Researcher: At the centre of the site is an isoleucine on a β-strand whose backbone is free to pair with a partner. The target is an ACT domain-containing protein from the Terrabacteria group, possibly just one domain of it.

The target sequence is: MNDDYYVIHKKVLPDYFEKVIQIKEIINKGTNISDACKEVGLSRSTFYKYKDYVNRPSMKVGKHIILSLKLVDEPGALSNILNEVASRNANVLAINQEVPIHNIAFVTLTIAVMDMDISIQSFINELRRGKNVIDVMLIAVE

The starting design, a 65-residue minibinder, is: MVKFKIDDVEIEITKYKKGNYYVYNIILSNGKKSLKITLTSLDKYRKMSDEELLELIRSLVKLLQ

Backbone model:
Amino acid sequence: MNDDYYVIHKKVLPDYFEKVIQIKEIINKGTNISDACKEVGLSRSTFYKYKDYVNRPSMKVGKHIILSLKLVDEPGALSNILNEVASRNANVLAINQEVPIHNIAFVTLTIAVMDMDISIQSFINELRRGKNVIDVMLIAVE
Amino acid sequence: MVKFKIDDVEIEITKYKKGNYYVYNIILSNGKKSLKITLTSLDKYRKMSDEELLELIRSLVKLLQ
Repeated sequence: MNDDYYVIHKKVLPDYFEKVIQIKEIINKGTNISDACKEVGLSRSTFYKYKDYVNRPSMKVGKHIILSLKLVDEPGALSNILNEVASRNANVLAINQEVPIHNIAFVTLTIAVMDMDISIQSFINELRRGKNVIDVMLIAVE
Repeated sequence: MVKFKIDDVEIEITKYKKGNYYVYNIILSNGKKSLKITLTSLDKYRKMSDEELLELIRSLVKLLQ
């Protein structure tokens, strides 16, 4: 994980951080900075203060995601989840399964997001529904 | 160390003991993509059978397609 960044749910962020992200998106569509700031309702000085530090965790910002899966440690559990991941054309780069503790296995998946067909949240939700899957968490965007 | 191919996918498996458990390092490559898997099992009484390992490898080959 990049040691300079945290991931924080937007519900607890000051509203001006979301405005910074909105302005960045409007600029990416071709609007100049001054007009984008006026449209969203944020000063240019505040935008410049934060623009390089506040990002949406998206495929355009990061190339990889790291997921942590909590599985019931039963024969076939890992293979079943891998088959599910494969059916969704996710580009898996690395898989790491830790020593199971009390019939719980933790699996880390590193996935390249550039070619994903669906949103990261939808992908995570679908994995959570899998047999023997206790939980799936997004732990890093790189 | 065991090396073999399934279709156009090269597979390399290394197994070793670390304390009371076995660690499997599996590397698959089809020339354009590669996948690295590290699996840690409980000690000697939870060894993966050849059949289980082969089934896992077939699933991993699907991931490279």

How do the two meet?

Modeller: That isoleucine is target Ile95. The binder's fourth strand, including Leu35 to Thr40, pairs with the target strand running from Leu93 to Gln97. Alongside, the binder's helix rests on the target helix that carries Leu78 to Ala86. All structures and binding outcomes here are computational estimates, with no measurement behind them.

Researcher: Taking that design as the baseline, what does Leu42→Ile do in the binder's fourth strand?

Modeller: Predicted affinity is essentially unchanged. Leu42 only grazes Val99 and Pro100 in a target loop, whereas Ile42 rests against Val99. This rearranged hydrophobic contact seems too peripheral to matter, and the baseline stays.

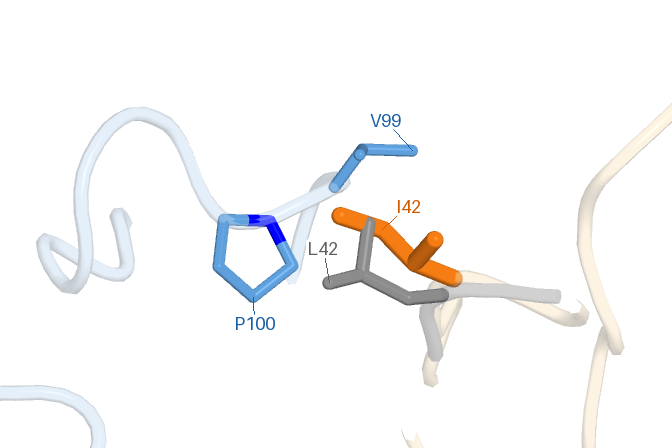
Leu42→Ile near target Val99 and Pro100, with the old side chain gray, the new one orange and target residues blue. Only one of the repeated predictions is pictured each time, with dashes for its possible hydrogen bonds; only those that persist from model to model count as bonds in the text.

Researcher: What about Tyr45→Arg, in a binder loop?

Modeller: It ranks level with the baseline and is not kept. Neither side chain holds a lasting contact with the target, so the new positive charge apparently finds no partner.

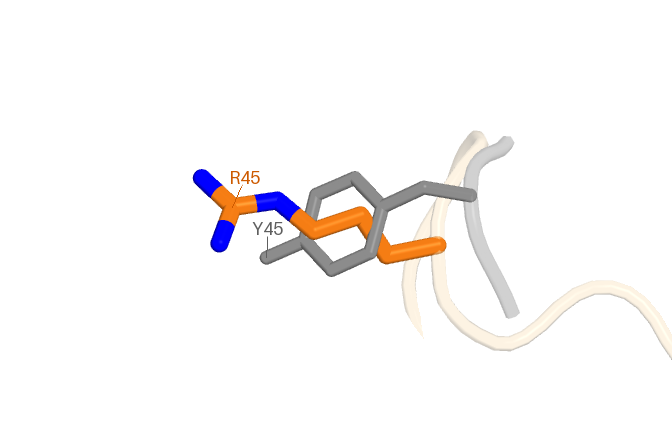
Tyr45→Arg, with no target residue near enough to draw.

Researcher: And Leu35→Glu, on the pairing strand?

Modeller: That is predicted to impair binding, so it is dropped. Leu35 nestles against target Val92, Leu93, Ala94 and Ile95, while the glutamate variant has no reliable placement on the target. Burying a carboxylate against such a nonpolar patch is probably too costly.

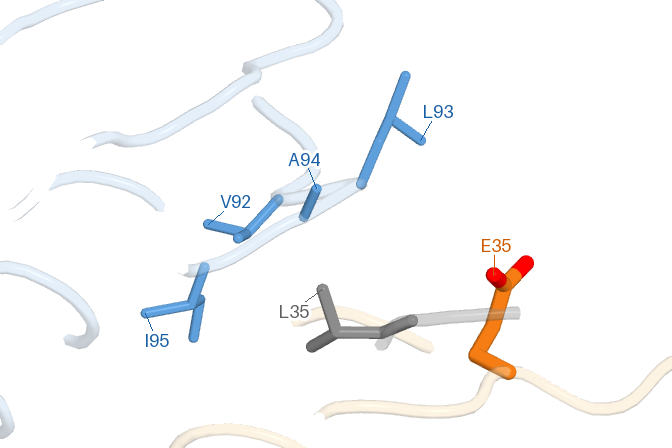
Leu35→Glu beside target Val92, Leu93, Ala94 and Ile95.

Researcher: How does Thr38→Asn + Ser59→Ala fare, with one mutation in the strand and one in the helix?

Modeller: The ranking holds steady, as does the baseline. Asn38 keeps the threonine's main-chain hydrogen bonds to target Ile95 and Gln97, which need no particular side chain. Ala59 lacks the hydroxyl that bonds Ser59 to target Asn83, and only brushes that residue. The bond looks dispensable, at least in this pair.

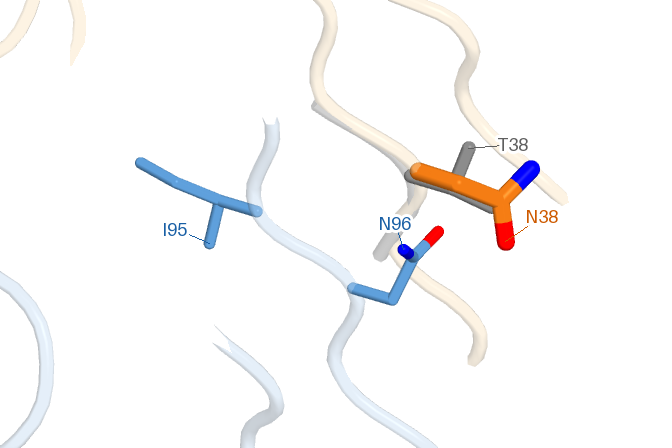
Thr38→Asn next to target Ile95 and Asn96.

Researcher: And Thr38→His + Ser59→Tyr, at the same positions?

Modeller: This variant is less likely to bind, by the model, and is set aside. The strand pairing at 38 and the bond from 59 to target Asn83 give way to an uncertain docking. The rings may crowd the interface, though either mutation could be responsible.

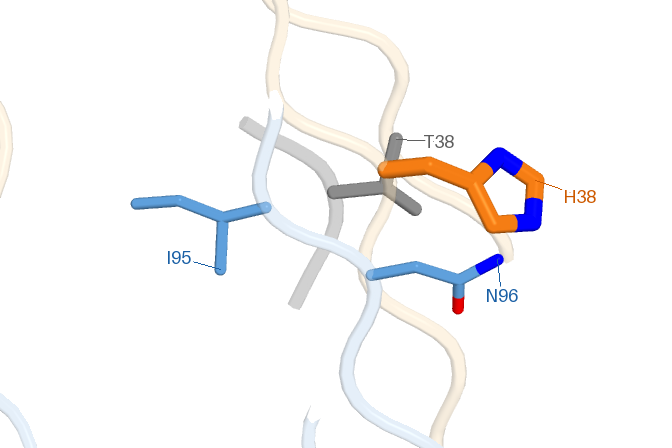
Thr38→His next to target Ile95 and Asn96.

Researcher: What happens with Glu55→Arg in the helix?

Modeller: Predicted affinity stays about where it is, so the glutamate remains. Glu55 has no persistent contact, while the longer arginine reaches target Gly76 and Ser79. Neither offers an opposite charge, which may be why the extra contact earns nothing.

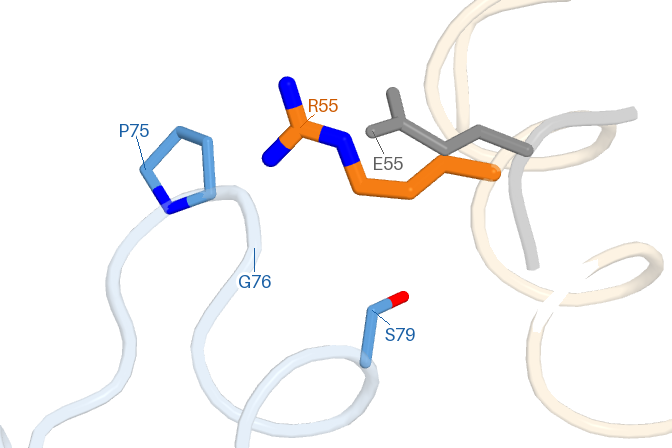
Glu55→Arg near target Pro75, Gly76 and Ser79.

Researcher: Back on the strand, what comes of Leu35→Ile + Leu39→His?

Modeller: The pair ranks much like the baseline and is not adopted. Ile35 only skims the target patch that leucine covers. His39 trades packing on target Leu78 and Gln97 for a hydrogen bond to Gln97, and binder Thr40 gains one to that residue's backbone. The polar gains may offset the looser packing.

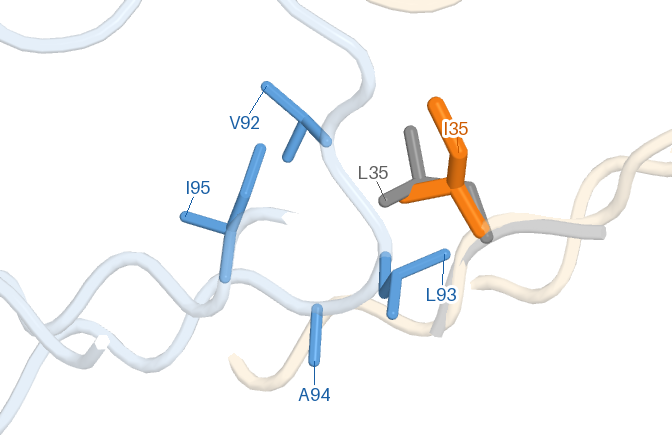
Leu35→Ile beside target Val92, Leu93, Ala94 and Ile95.

Researcher: What does Leu63→Trp do, near the end of the helix?

Modeller: It ranks worse, and leucine stays. Leu63 fits against Leu82, Val85 and Ala86 on the target helix, but with tryptophan the model finds no convincing arrangement. The indole is presumably too large for that space, despite being hydrophobic.

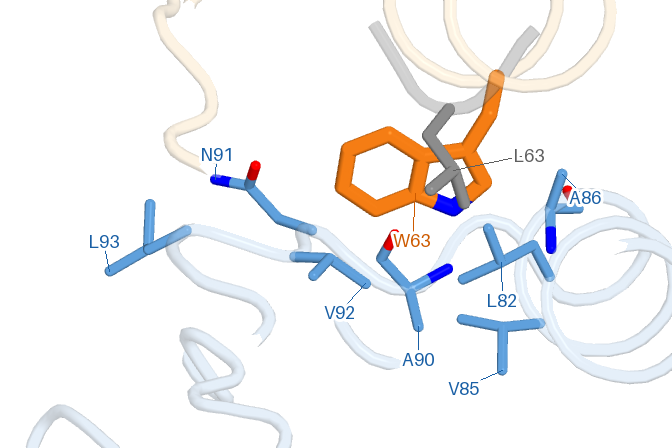
Leu63→Trp laid onto the earlier design's pose, among target residues including Leu82, Val85, Ala86 and Leu93.

Researcher: How about the strand neighbours, Leu39→Ile + Thr40→Lys?

Modeller: Predicted affinity increases, and this becomes the baseline. Ile39 packs against target Leu78 and Gln97, as leucine does. Lys40 keeps the threonine's backbone pairing with Gln97 and its contact with Val99, and adds a salt bridge to target Glu98. That charge pair is a plausible cause, but the trial does not separate the mutations.

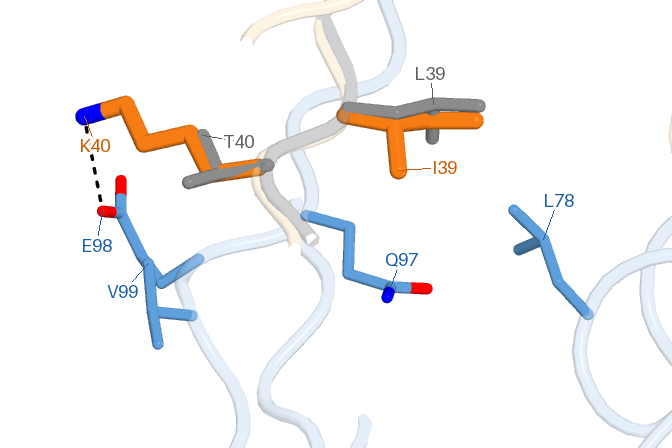
Thr40→Lys + Leu39→Ile with target Leu78, Gln97, Glu98 and Val99.

Researcher: On that baseline, what about Thr38→Ser + Tyr45→Arg?

Modeller: There is no appreciable shift in predicted binding, so neither is kept. Ser38 preserves the main-chain bonds to target Ile95 and Gln97, and position 45 again makes no stable contact. Threonine's methyl group seems to add little.

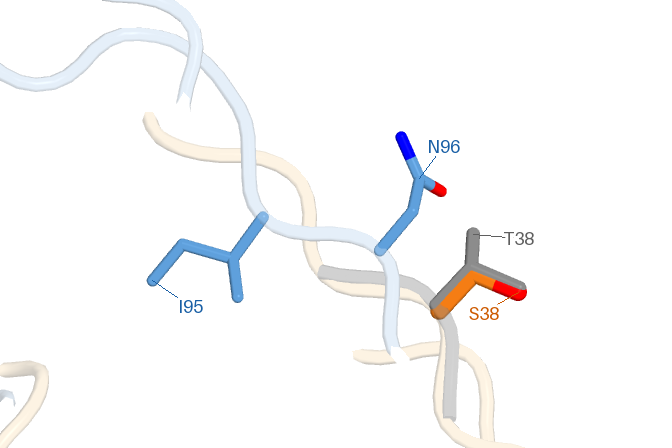
Thr38→Ser next to target Ile95 and Asn96.

Researcher: And Lys36→Leu + Leu42→Phe, both in the fourth strand?

Modeller: Together they are predicted to improve binding, and both carry forward. Lys36 pairs through its backbone with target Leu93 and Ile95, whereas Leu36 retains only the Ile95 pairing. Phe42 lies against target Val99, as Leu42 does by this stage. These contacts do not explain the gain.

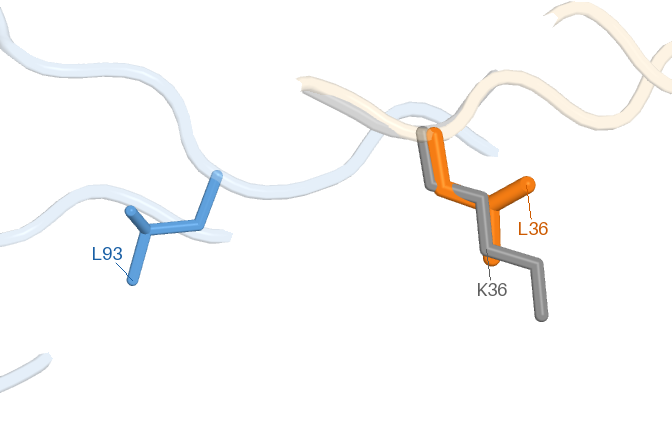
Lys36→Leu beside target Leu93.

Researcher: What follows from Phe42→Gly?

Modeller: The design is more likely to bind, by the model, making it the new baseline. The ring's packing on target Val99 shrinks to a faint touch, so the benefit is not from added contact. Glycine might relieve crowding or let the strand's end bend more easily.

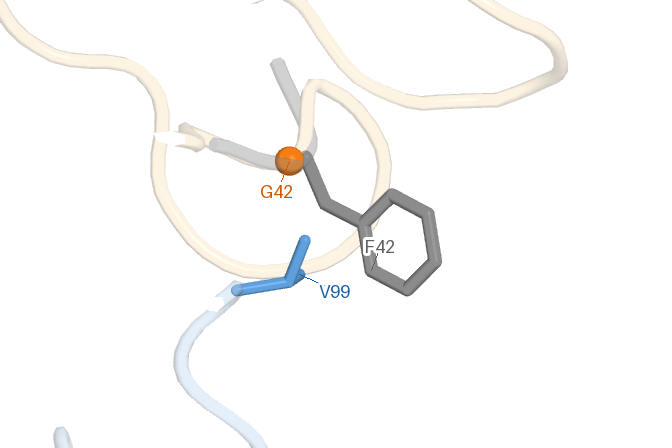
Phe42→Gly near target Val99.

Researcher: What is the effect of Leu36→Trp + Lys40→Thr?

Modeller: Predicted affinity decreases sharply, and the baseline stands. Both positions keep their backbone pairing, but Thr40 loses the lysine's packing and salt bridge with target Glu98. Elsewhere, binder Arg46 leaves target Pro75, and binder Ser59 loses a hydrogen bond to the backbone of target Ser79. This fits a useful role for Lys40, though the bulky tryptophan may share the blame.

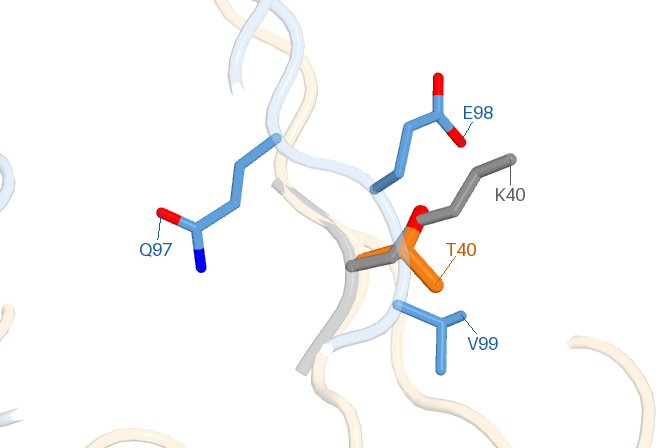
Lys40→Thr with target Gln97, Glu98 and Val99.

Researcher: In the middle of the strand, how does Ile37→Leu + Thr38→Val do?

Modeller: It ranks far worse and is discarded. In the baseline, Ile37 leans on target Ile95 while Thr38 pairs with Ile95 and Gln97, but the variant cannot be placed with confidence. Leucine's different branching might disturb the fit, or position 38 might need a polar group. The pair cannot tell us which.

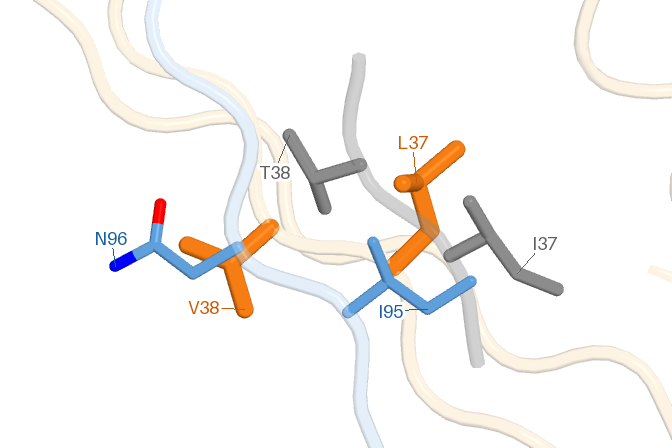
Thr38→Val + Ile37→Leu next to target Ile95 and Asn96.

Researcher: What about Tyr45→Phe + Leu56→Ala, in the loop and helix?

Modeller: Binding is predicted to weaken, so both are left behind. Phe45, like the tyrosine by now, only brushes the target loop around Pro100. Leu56 packs on target Leu78 and makes a backbone hydrogen bond with Ser79, whereas alanine scarcely reaches either. Binder Ser59 gains contact with target Leu82 as binder Leu63 loses it. I suspect the smaller side chain at 56 lets the helix shift, although it is not tested alone.

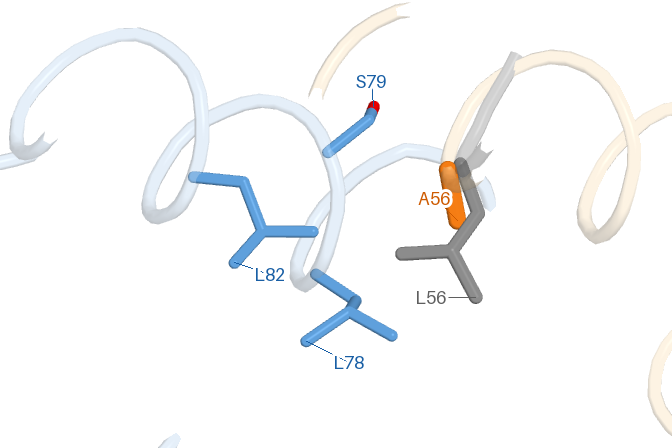
Leu56→Ala facing target Leu78, Ser79 and Leu82.

Researcher: And Leu56→Ala + Ser59→Glu, both in the helix?

Modeller: That variant is far less likely to bind, by the model, and the baseline is unchanged. No dependable pose remains to replace Leu56's packing on target Leu78 or Ser59's hydrogen bonds to Ser79 and Asn83. The drop exceeds that of the other Ala56 variant, suggesting that a long, charged side chain fits poorly between the helices.

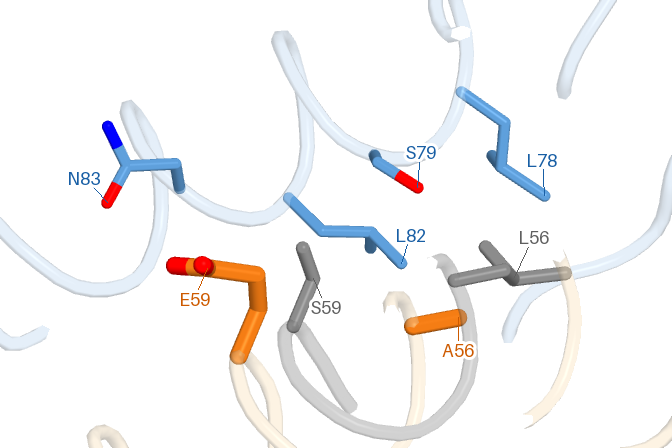
Ser59→Glu + Leu56→Ala facing target Leu78, Ser79, Leu82 and Asn83.

Researcher: What does Leu64→Val do, by the binder's C-terminus?

Modeller: It ranks better and joins the baseline. Neither residue stays in contact with the target, so the interface offers no explanation. An effect on the binder's own packing is possible.

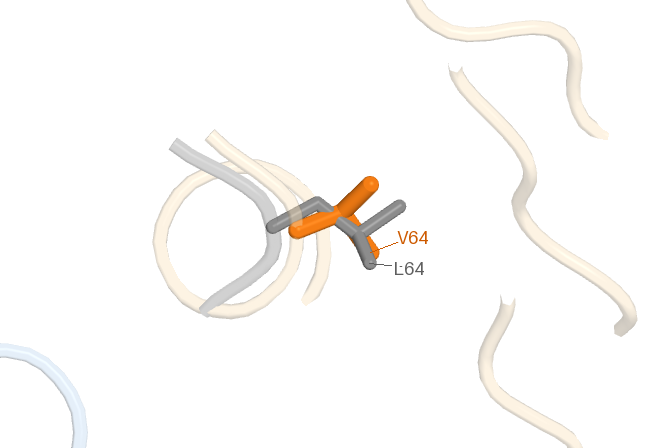
Leu64→Val, with no target residue near enough to draw.

Researcher: And Leu36→Ala + Ile37→Ala, on the pairing strand?

Modeller: Predicted affinity increases, and both alanines are kept. Ala36 maintains the backbone pairing that Leu36 makes at this stage with target Leu93 and Ile95, while Ala37 gives up most of the isoleucine's contact with Ile95. Smaller side chains may let the strands settle together, but neither mutation can be credited alone.

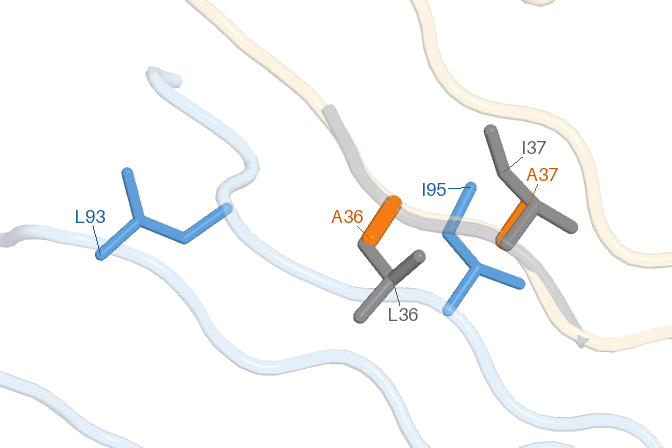
Leu36→Ala + Ile37→Ala beside target Leu93 and Ile95.

Researcher: Where does that leave the design?

Modeller: That variant is the best overall, ranking far above the start with a confidently predicted interface. Relative to the start, it carries Lys36→Ala + Ile37→Ala + Leu39→Ile + Thr40→Lys + Leu42→Gly + Leu64→Val.

Its sequence is: MVKFKIDDVEIEITKYKKGNYYVYNIILSNGKKSLAATIKSGDKYRKMSDEELLELIRSLVKLVQ

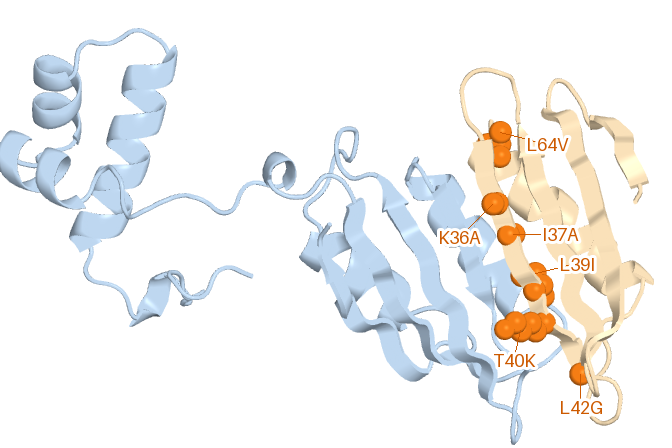
The whole final complex, with the target pale blue, the binder pale orange and side chains that differ from the start as orange spheres.

Researcher: So what does this target want from a binder?

Modeller: The predictions favor a strand that pairs through binder positions 36, 38 and 40 with target Leu93, Ile95 and Gln97. Along it, they favor a hydrophobic side chain at 35, alanines together at 36 and 37, a small polar residue at 38, and isoleucine at 39 with a lysine at 40 to meet target Glu98. Glycine is preferred to phenylalanine at 42. In the final model, binder Tyr21 also packs on target Val99 and binder Arg46 forms a salt bridge with target Asp73, though neither is varied.

On the helix, they favor leucine at 56 against target Leu78, leucine at 63 against Leu82, Val85 and Ala86, and something small at 59. The clearest things to avoid are a negative charge at 35 and an oversized ring at 63. On evidence from paired mutations only, the predictions also disfavor alanine at 56, bulky or charged residues at 59, leucine at 37 with valine at 38, and tryptophan at 36 with the loss of Lys40.